The target was an HTH cro/C1-type domain-containing protein from Alphaproteobacteria.

Target sequence: MSEAMIIDPERLVLVRKTRKIGRPKLAKLTGLSERAIARLEGALNAKGDVPLATVHRIAIALQVRPELLTGQLPFTMAALLPTEVPDCCSCGTCTAH

Starting minibinder sequence: PPFDPAKSFRNRMNKYKKDSPIGKEEFEKGYEEVKKQPDLTQDEVETIIFETLDKVEELEAQQ

The predicted pose of the binder on its target:
């Protein structure tokens, strides 16, 4: 997989805590191990280097855009509003509000 | 009810603990470290558990 992305660990922690879920629940929702979630949050001296599909699963679980997690979008209160967009590949204009 | 880091570590230790001498020693060291830090959050306790697991796996691989 040559299309790995880096998740911002501080953003991941903040969004997860904003949704008031723990690492076990996020792991269940994403199909990752709890150890993998901890690594993405900057624990265990690990980088947040994961496949793009994994980033999308995390974004769906946390109800945010994947670009927020990777740092491609500004970290704003509007970006923290819950979304229910499990797959927005059908239309590039569905996020304009 | 306030979160108890030592109890959380102990419950998870049984889930992840190896029966090897290396595993037993490393998890006991981690438990003593957590007991000294009553202010730990659940995330921090989990981090210590996973660091312990990584250490055990590394040491066992050297055998």
């Amino acid at each position: 997989m040559s299309e790995a992305m880096i998740i911002d660990p501080e953003r991941l922690v903040l969004v997860r805590k904003t949704r008031k879920i723990g690492r076990p629940k996020l792991a269940k929702l994403t199909g990752l191990s709890e150890r993998a979630i901890a690594r993405l949050e900057g624990a265990l001296n690990a980088k947040g280097d994961v496949p793009l599909a994994t980033v999308h699963r995390i974004a769906i679980a946390l109800q945010v855009r994947p670009e927020l997690l990777t740092g491609q979008l500004p970290f704003t209160m509007a970006a923290l509003l819950p979304t229910e967009v499990p797959d927005c590949c059908s239309c590039g204009t569905c996020t304009a509000h | 009810p306030p979160f108890d880091p030592a109890k959380s570590f102990r419950n998870r230790m049984n889930k992840y603990k190896k029966d090897s001498p290396i595993g037993k020693e490393e998890f006991e060291k981690g438990y003593e470290e957590v007991k000294k830090q009553p202010d730990l959050t659940q995330d921090e306790v989990e981090t210590i558990i996973f660091e312990t697991l990584d250490k055990v796996e590394e040491l066992e691989a050297q055998q």

All structures and binding effects described here were predicted by computation, and none was measured experimentally.

## Mutant 1: E25A, T47N, E51R

On the binder's third helix, T47 only grazed target R23, A43 and L44, while E51 rested against L44. Binder E25, on the second helix, had no lasting target contact. Together, the changes were predicted to boost binding, and this mutant became the working design.

N47 hydrogen-bonded to target R23 and lay against A43. R51 kept the L44 contact and added a hydrogen bond to the target backbone at A43, while A25 stayed out of the interface. The new hydrogen bonds plausibly helped, although no single change could be credited.

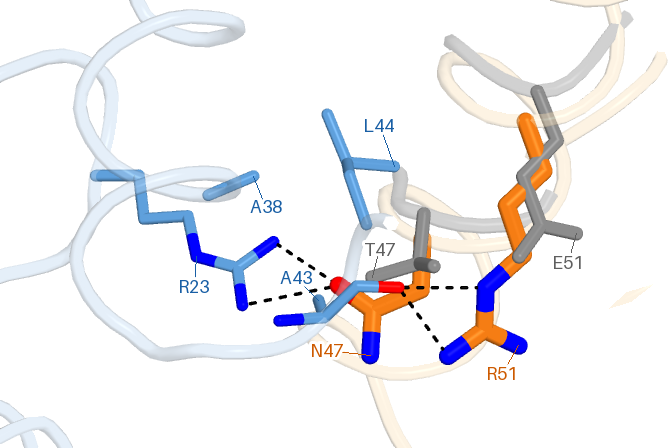
T47N and E51R near target R23, A38, A43 and L44, with old side chains gray, new ones orange and target residues blue. Each close-up shows one of several predicted models, with close polar atoms joined by dashes; the description keeps to bonds found in a majority of the models.

## Mutant 2: E46R, R51I, D54Y

Binder E46 formed a salt bridge with target R23, D54 paired with target R35 and R39, and R51 held target A43 and L44. The mutant was far inferior by the score and was dropped.

It could not be placed reliably on the target. A likely cause was the removal of acids facing arginines, with E46R turning an attraction into a repulsion.

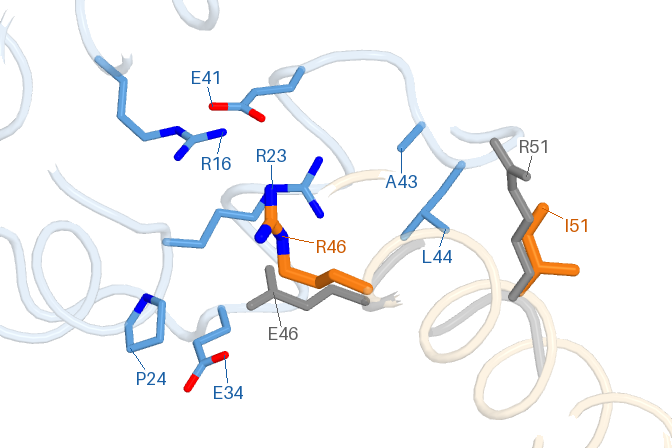
E46R and R51I overlaid on the working design's pose, near target R23, E34, A43 and L44.

## Mutant 3: D43G, E46V, E57L

All three binder acids made salt bridges: D43 with target R16 and K17, E46 with R23, and E57 with R35. By the model, replacing them left the binder much less likely to bind.

No dependable arrangement of the complex emerged. Glycine, valine and leucine cannot form salt bridges, so lost charge pairing was a reasonable explanation, though each position's share was unknown.

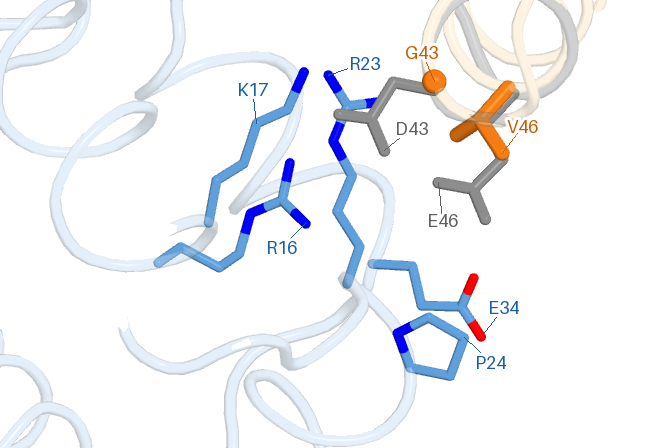
E46V and D43G overlaid on the working design's pose, near target R16, K17, R23 and E34.

## Mutant 4: F50M

The ring of binder F50 nestled among target E34, R35, A38 and L44. This change alone was predicted to diminish binding sharply.

The binder's position became uncertain. Methionine is also hydrophobic, but it is slimmer and more flexible, which suggested that this patch preferred a broad, rigid ring.

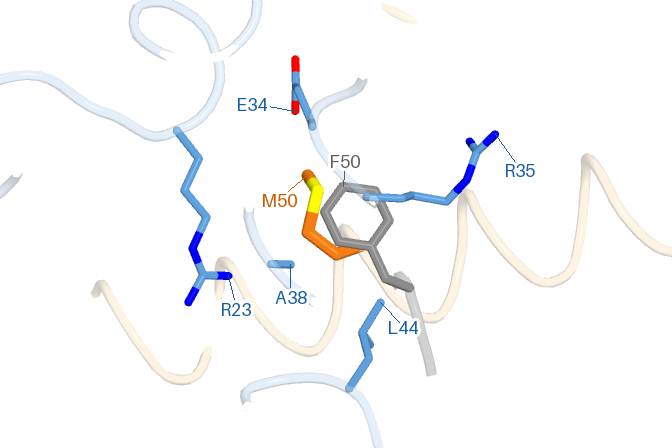
F50M among target E34, R35, A38 and L44.

## Mutant 5: L53D

Binder L53, on the third helix, leaned against target R35. The aspartate mutant was inferior by the score, so leucine stayed.

D53 gained a salt bridge with R35, but binder D54 lost its bridge to target R39, and binder R51 lost its packing against target L44. Those losses may have outweighed the gain, especially as R35 already had acidic partners in binder D54 and E57.

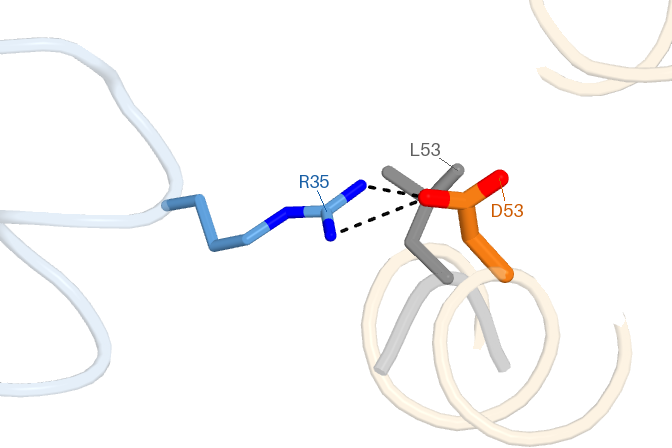
L53D beside target R35.

## Mutant 6: E46Y

Binder E46 lay along target R23 and paired with its charge, but also sat near the negatively charged target E34. With tyrosine there, the design was less likely to bind, by the model.

The new contacts could not be assigned with confidence. The salt bridge was probably worth more than any relief from repulsion by E34.

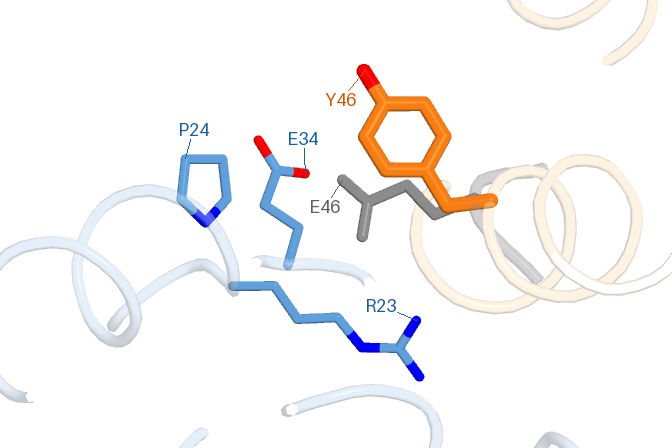
E46Y near target R23, P24 and E34.

## Mutant 7: E46I, N47I, R51W

Binder E46 and N47 both made polar contacts with target R23, and R51 bonded to the backbone of target A43. The three changes were predicted to diminish binding greatly.

The model found no convincing fit. Isoleucine side chains offer neither charge nor hydrogen bonds, so R23 presumably lost both partners. Tryptophan's bulk may have added to the cost.

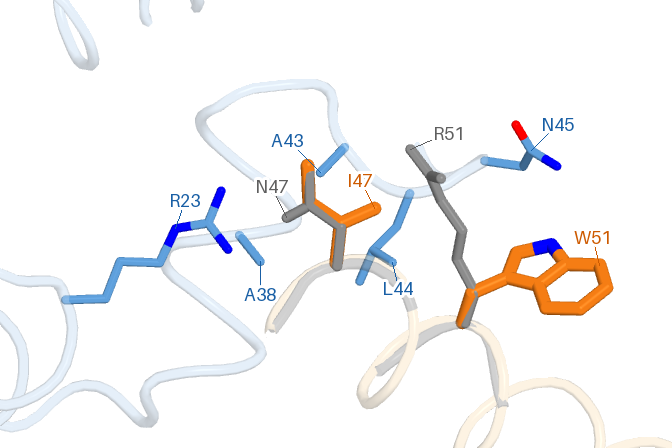
N47I and R51W overlaid on the working design's pose, near target R23, A43 and L44.

## Mutant 8: D54W

Binder D54 formed salt bridges with target R35 and R39. By the score, tryptophan was far inferior here.

The binding geometry was left unresolved. A small carboxylate suits a site between arginines, and a large neutral ring probably gave up that attraction while crowding its neighbours.

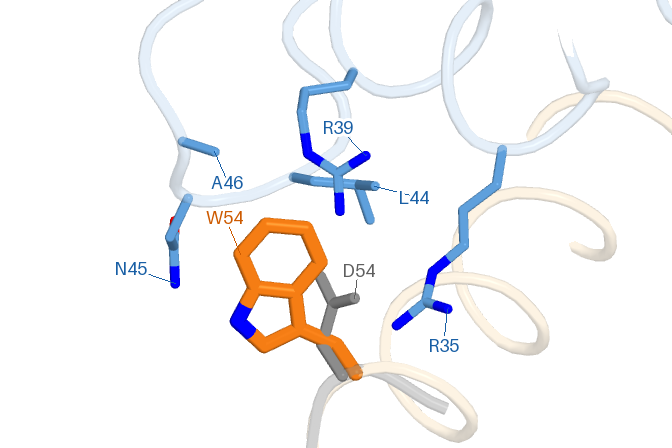
D54W overlaid on the working design's pose, near target R35, R39 and L44.

## Mutant 9: D43F, R51Q, E57G

Binder D43 paired with target R16 and K17, R51 touched target A43 and L44, and E57 paired with target R35. The model rated this mutant much less likely to bind.

No trustworthy placement was found. Losing salt bridges at both ends of the third helix could explain this, and glycine may also have loosened the helix, but the effects could not be separated.

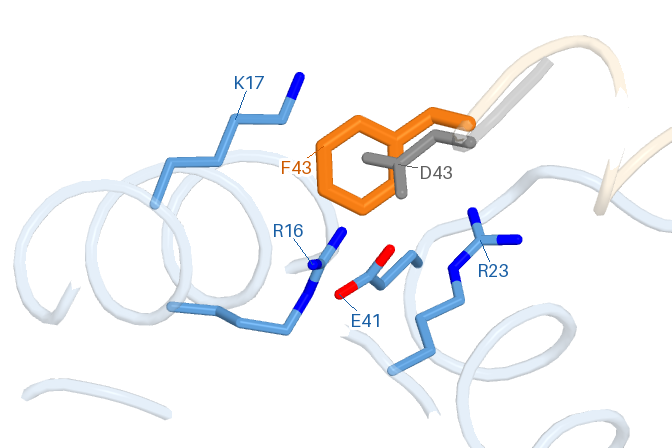
D43F overlaid on the working design's pose, near target R16, K17, R23 and E41.

## Mutant 10: F50Q, R51V, E57Q

Binder F50 and R51 shared target L44, with F50 also covering E34, R35 and A38, and R51 bonding to A43. Binder E57 paired with target R35. This combination came out far inferior by the score.

Its contacts were too uncertain to read. Given the F50M result, losing the ring might have been enough, though the other changes also removed groups that had made polar contacts.

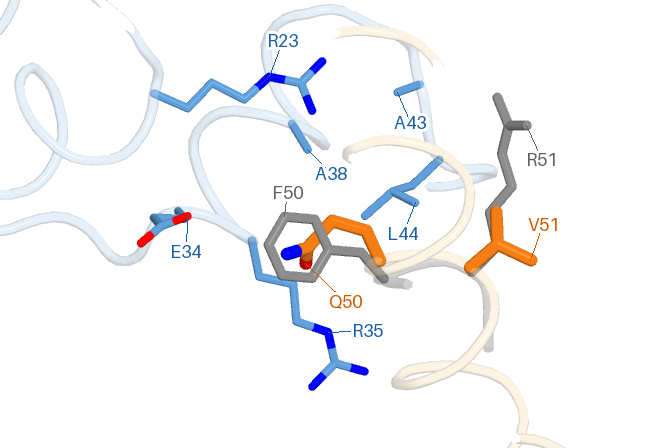
F50Q and R51V overlaid on the working design's pose, near target R35, A38, A43 and L44.

## Mutant 11: R12Y

From the binder's first helix, R12 made a salt bridge with target E34. Tyrosine was predicted to boost binding substantially, and the change was carried into the working design.

Y12 hydrogen-bonded to the same glutamate. Trading a salt bridge for a hydrogen bond did not by itself explain so large a gain. Perhaps a neutral, less flexible side chain served E34 without bringing more positive charge toward an arginine-rich surface.

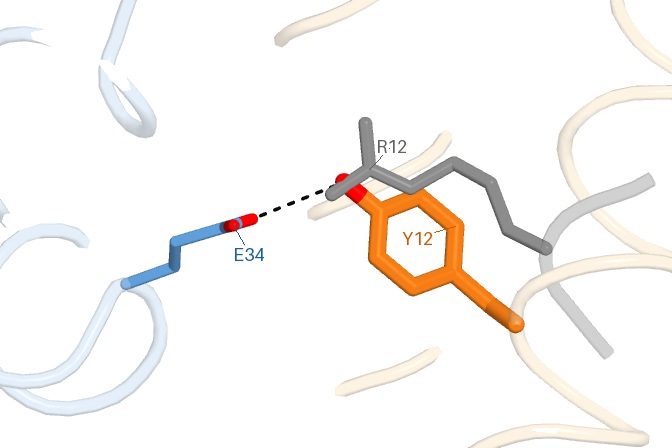
R12Y beside target E34.

## Mutant 12: D39N, F50L, E57D

Binder D39 sat in a loop without a persistent target contact. F50 covered target E34, R35, A38 and L44, and E57 paired with R35. Against the new working design, the mutant was far less likely to bind, by the model.

Although each change was chemically conservative, the complex had no well-defined arrangement. Leucine may have filled the ring's place poorly, and the shorter D57 may have struggled to reach R35.

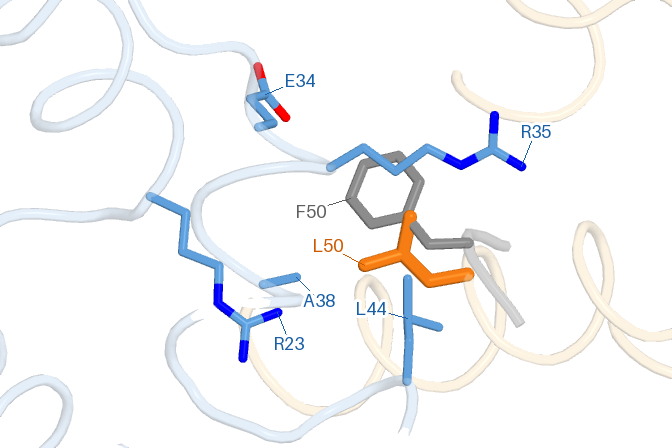
F50L among target E34, R35, A38 and L44.

## Mutant 13: L53F

Binder L53 still rested on target R35. Exchanging it for phenylalanine was predicted to diminish binding markedly.

F53 lay against the same arginine, so the contacts did not account for the drop. Together with L53D, the result hinted that a moderate aliphatic side chain suited this position.

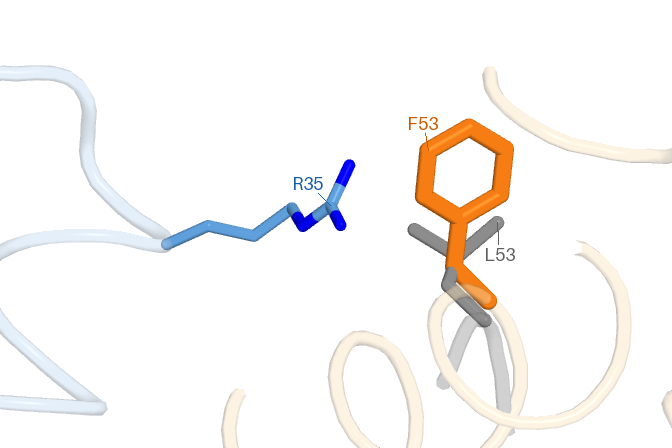
L53F beside target R35.

## Mutant 14: R51F

Binder R51 touched target L44 and donated a hydrogen bond to the backbone of target A43. The mutant was much inferior by the score.

F51 preserved the packing but could not make the hydrogen bond, and a new salt bridge between binder D43 and target R23 did not compensate. Arginine's value here probably lay in combining a long stem for packing with a polar tip.

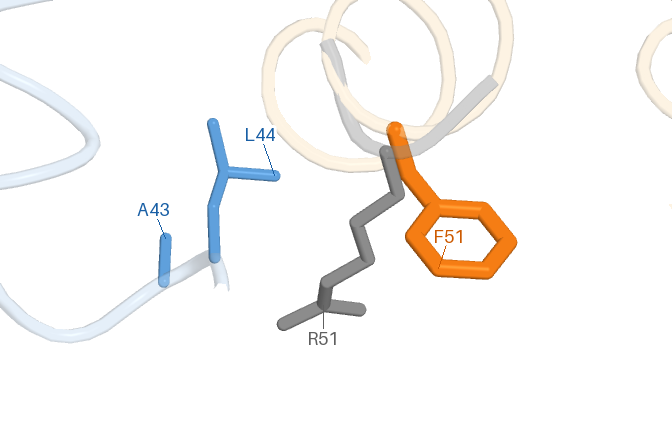
R51F beside target A43 and L44.

## Mutant 15: Y12W, E46P, R51G

Binder Y12 bonded to target E34, E46 paired with target R23, and R51 engaged target A43 and L44. By the model, binding became far less likely.

The binder could not be confidently positioned. Besides removing established contacts, the changes put proline and glycine into the third helix, where both could have destabilized the main binding surface.

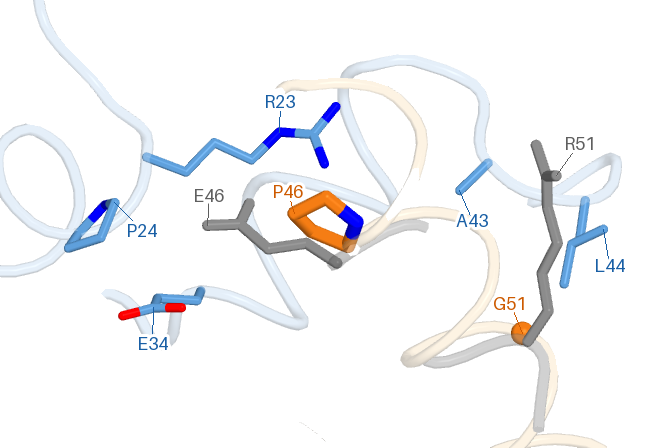
E46P and R51G near target R23, E34, A43 and L44.

## Mutant 16: P1G

P1, at the binder's amino terminus, had no consistent contact with the target. Glycine was superior by the score and joined the working design.

G1 made no lasting contact either, so the interface offered no explanation for the gain.

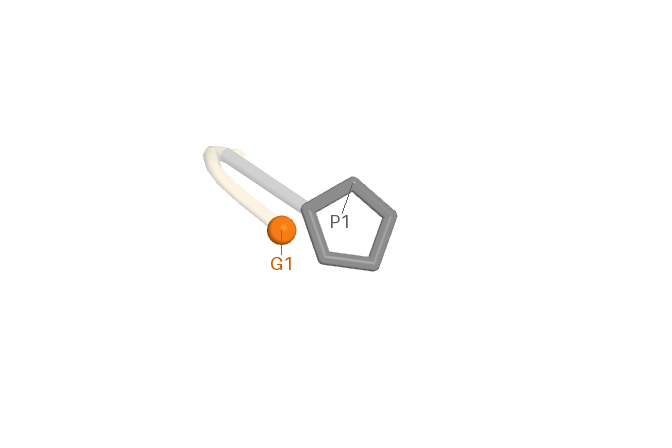
P1G, with no target residue close enough to be drawn.

## Mutant 17: G23A

Binder G23 lay in the second helix, without a stable target contact. Predicted binding was essentially unchanged by alanine, and the working design kept glycine.

A23 also stayed out of the interface. Alanine generally favors helices more than glycine does, but no benefit was evident here.

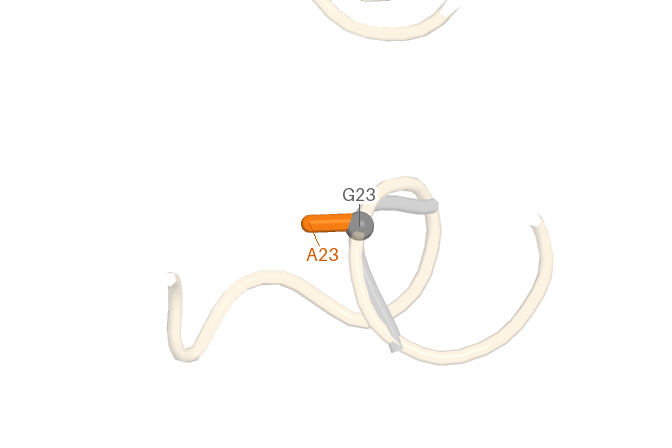
G23A, with no target residue near enough to show.

## Mutant 18: F50R

Binder F50 remained seated against target E34, R35, A38 and L44. Arginine was predicted to diminish binding severely and was not adopted.

No reliable complex was obtained. The change probably sacrificed nonpolar packing while placing a positive charge close to target R35 and R39.

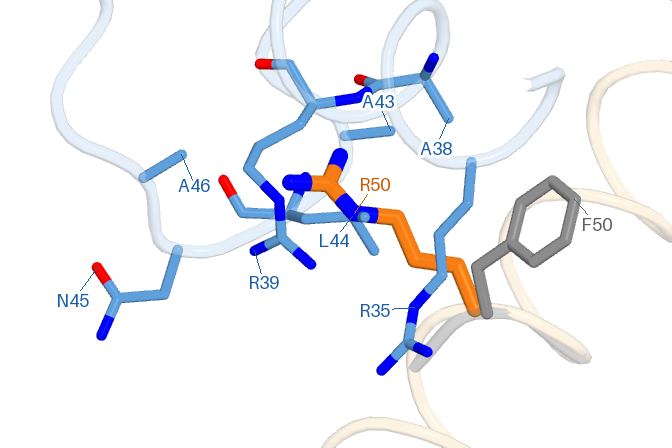
F50R overlaid on the working design's pose, near target R35, A38, R39 and L44.

## The final design and the target's preferences

The best design overall was mutant 16, which carried P1G, R12Y, E25A, T47N and E51R. It was far superior to the start by the score, and its interface was predicted with confidence.

Final sequence: GPFDPAKSFRNYMNKYKKDSPIGKAEFEKGYEEVKKQPDLTQDEVENIIFRTLDKVEELEAQQ

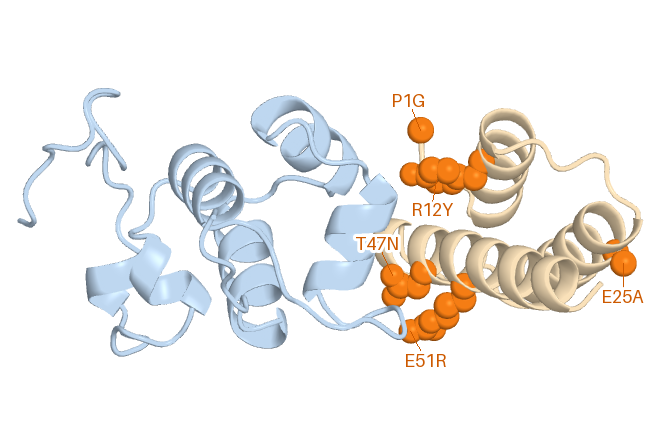
The final complex, with the target pale blue, the binder pale orange and side chains that differ from the start as orange spheres.

The predictions favored a third helix that met the target's basic residues with acids: binder D43 for target R16 and K17, E46 for R23, D54 for R35 and R39, and E57 for R35. Single changes supported keeping E46 and D54, whereas D43 and E57 were altered only in combinations. Amid these charges, binder F50 covered the patch around target A38 and L44, and every mutant lacking it fared much worse.

The model also favored hydrogen-bond donors on the binder: Y12 toward target E34, R51 toward the backbone of target A43 and, less certainly, N47 toward target R23. Binder K15 also paired with E34 in the final complex but was never varied. Leucine was preferred at binder position 53, although it was not among the final contacts.

The predictions argued against trading interface acids for hydrophobic or basic residues, replacing F50 even with another nonpolar side chain, and probably putting proline or glycine into the third helix. They gave no automatic reward for an extra salt bridge, favoring designs that kept the existing packing and polar contacts together.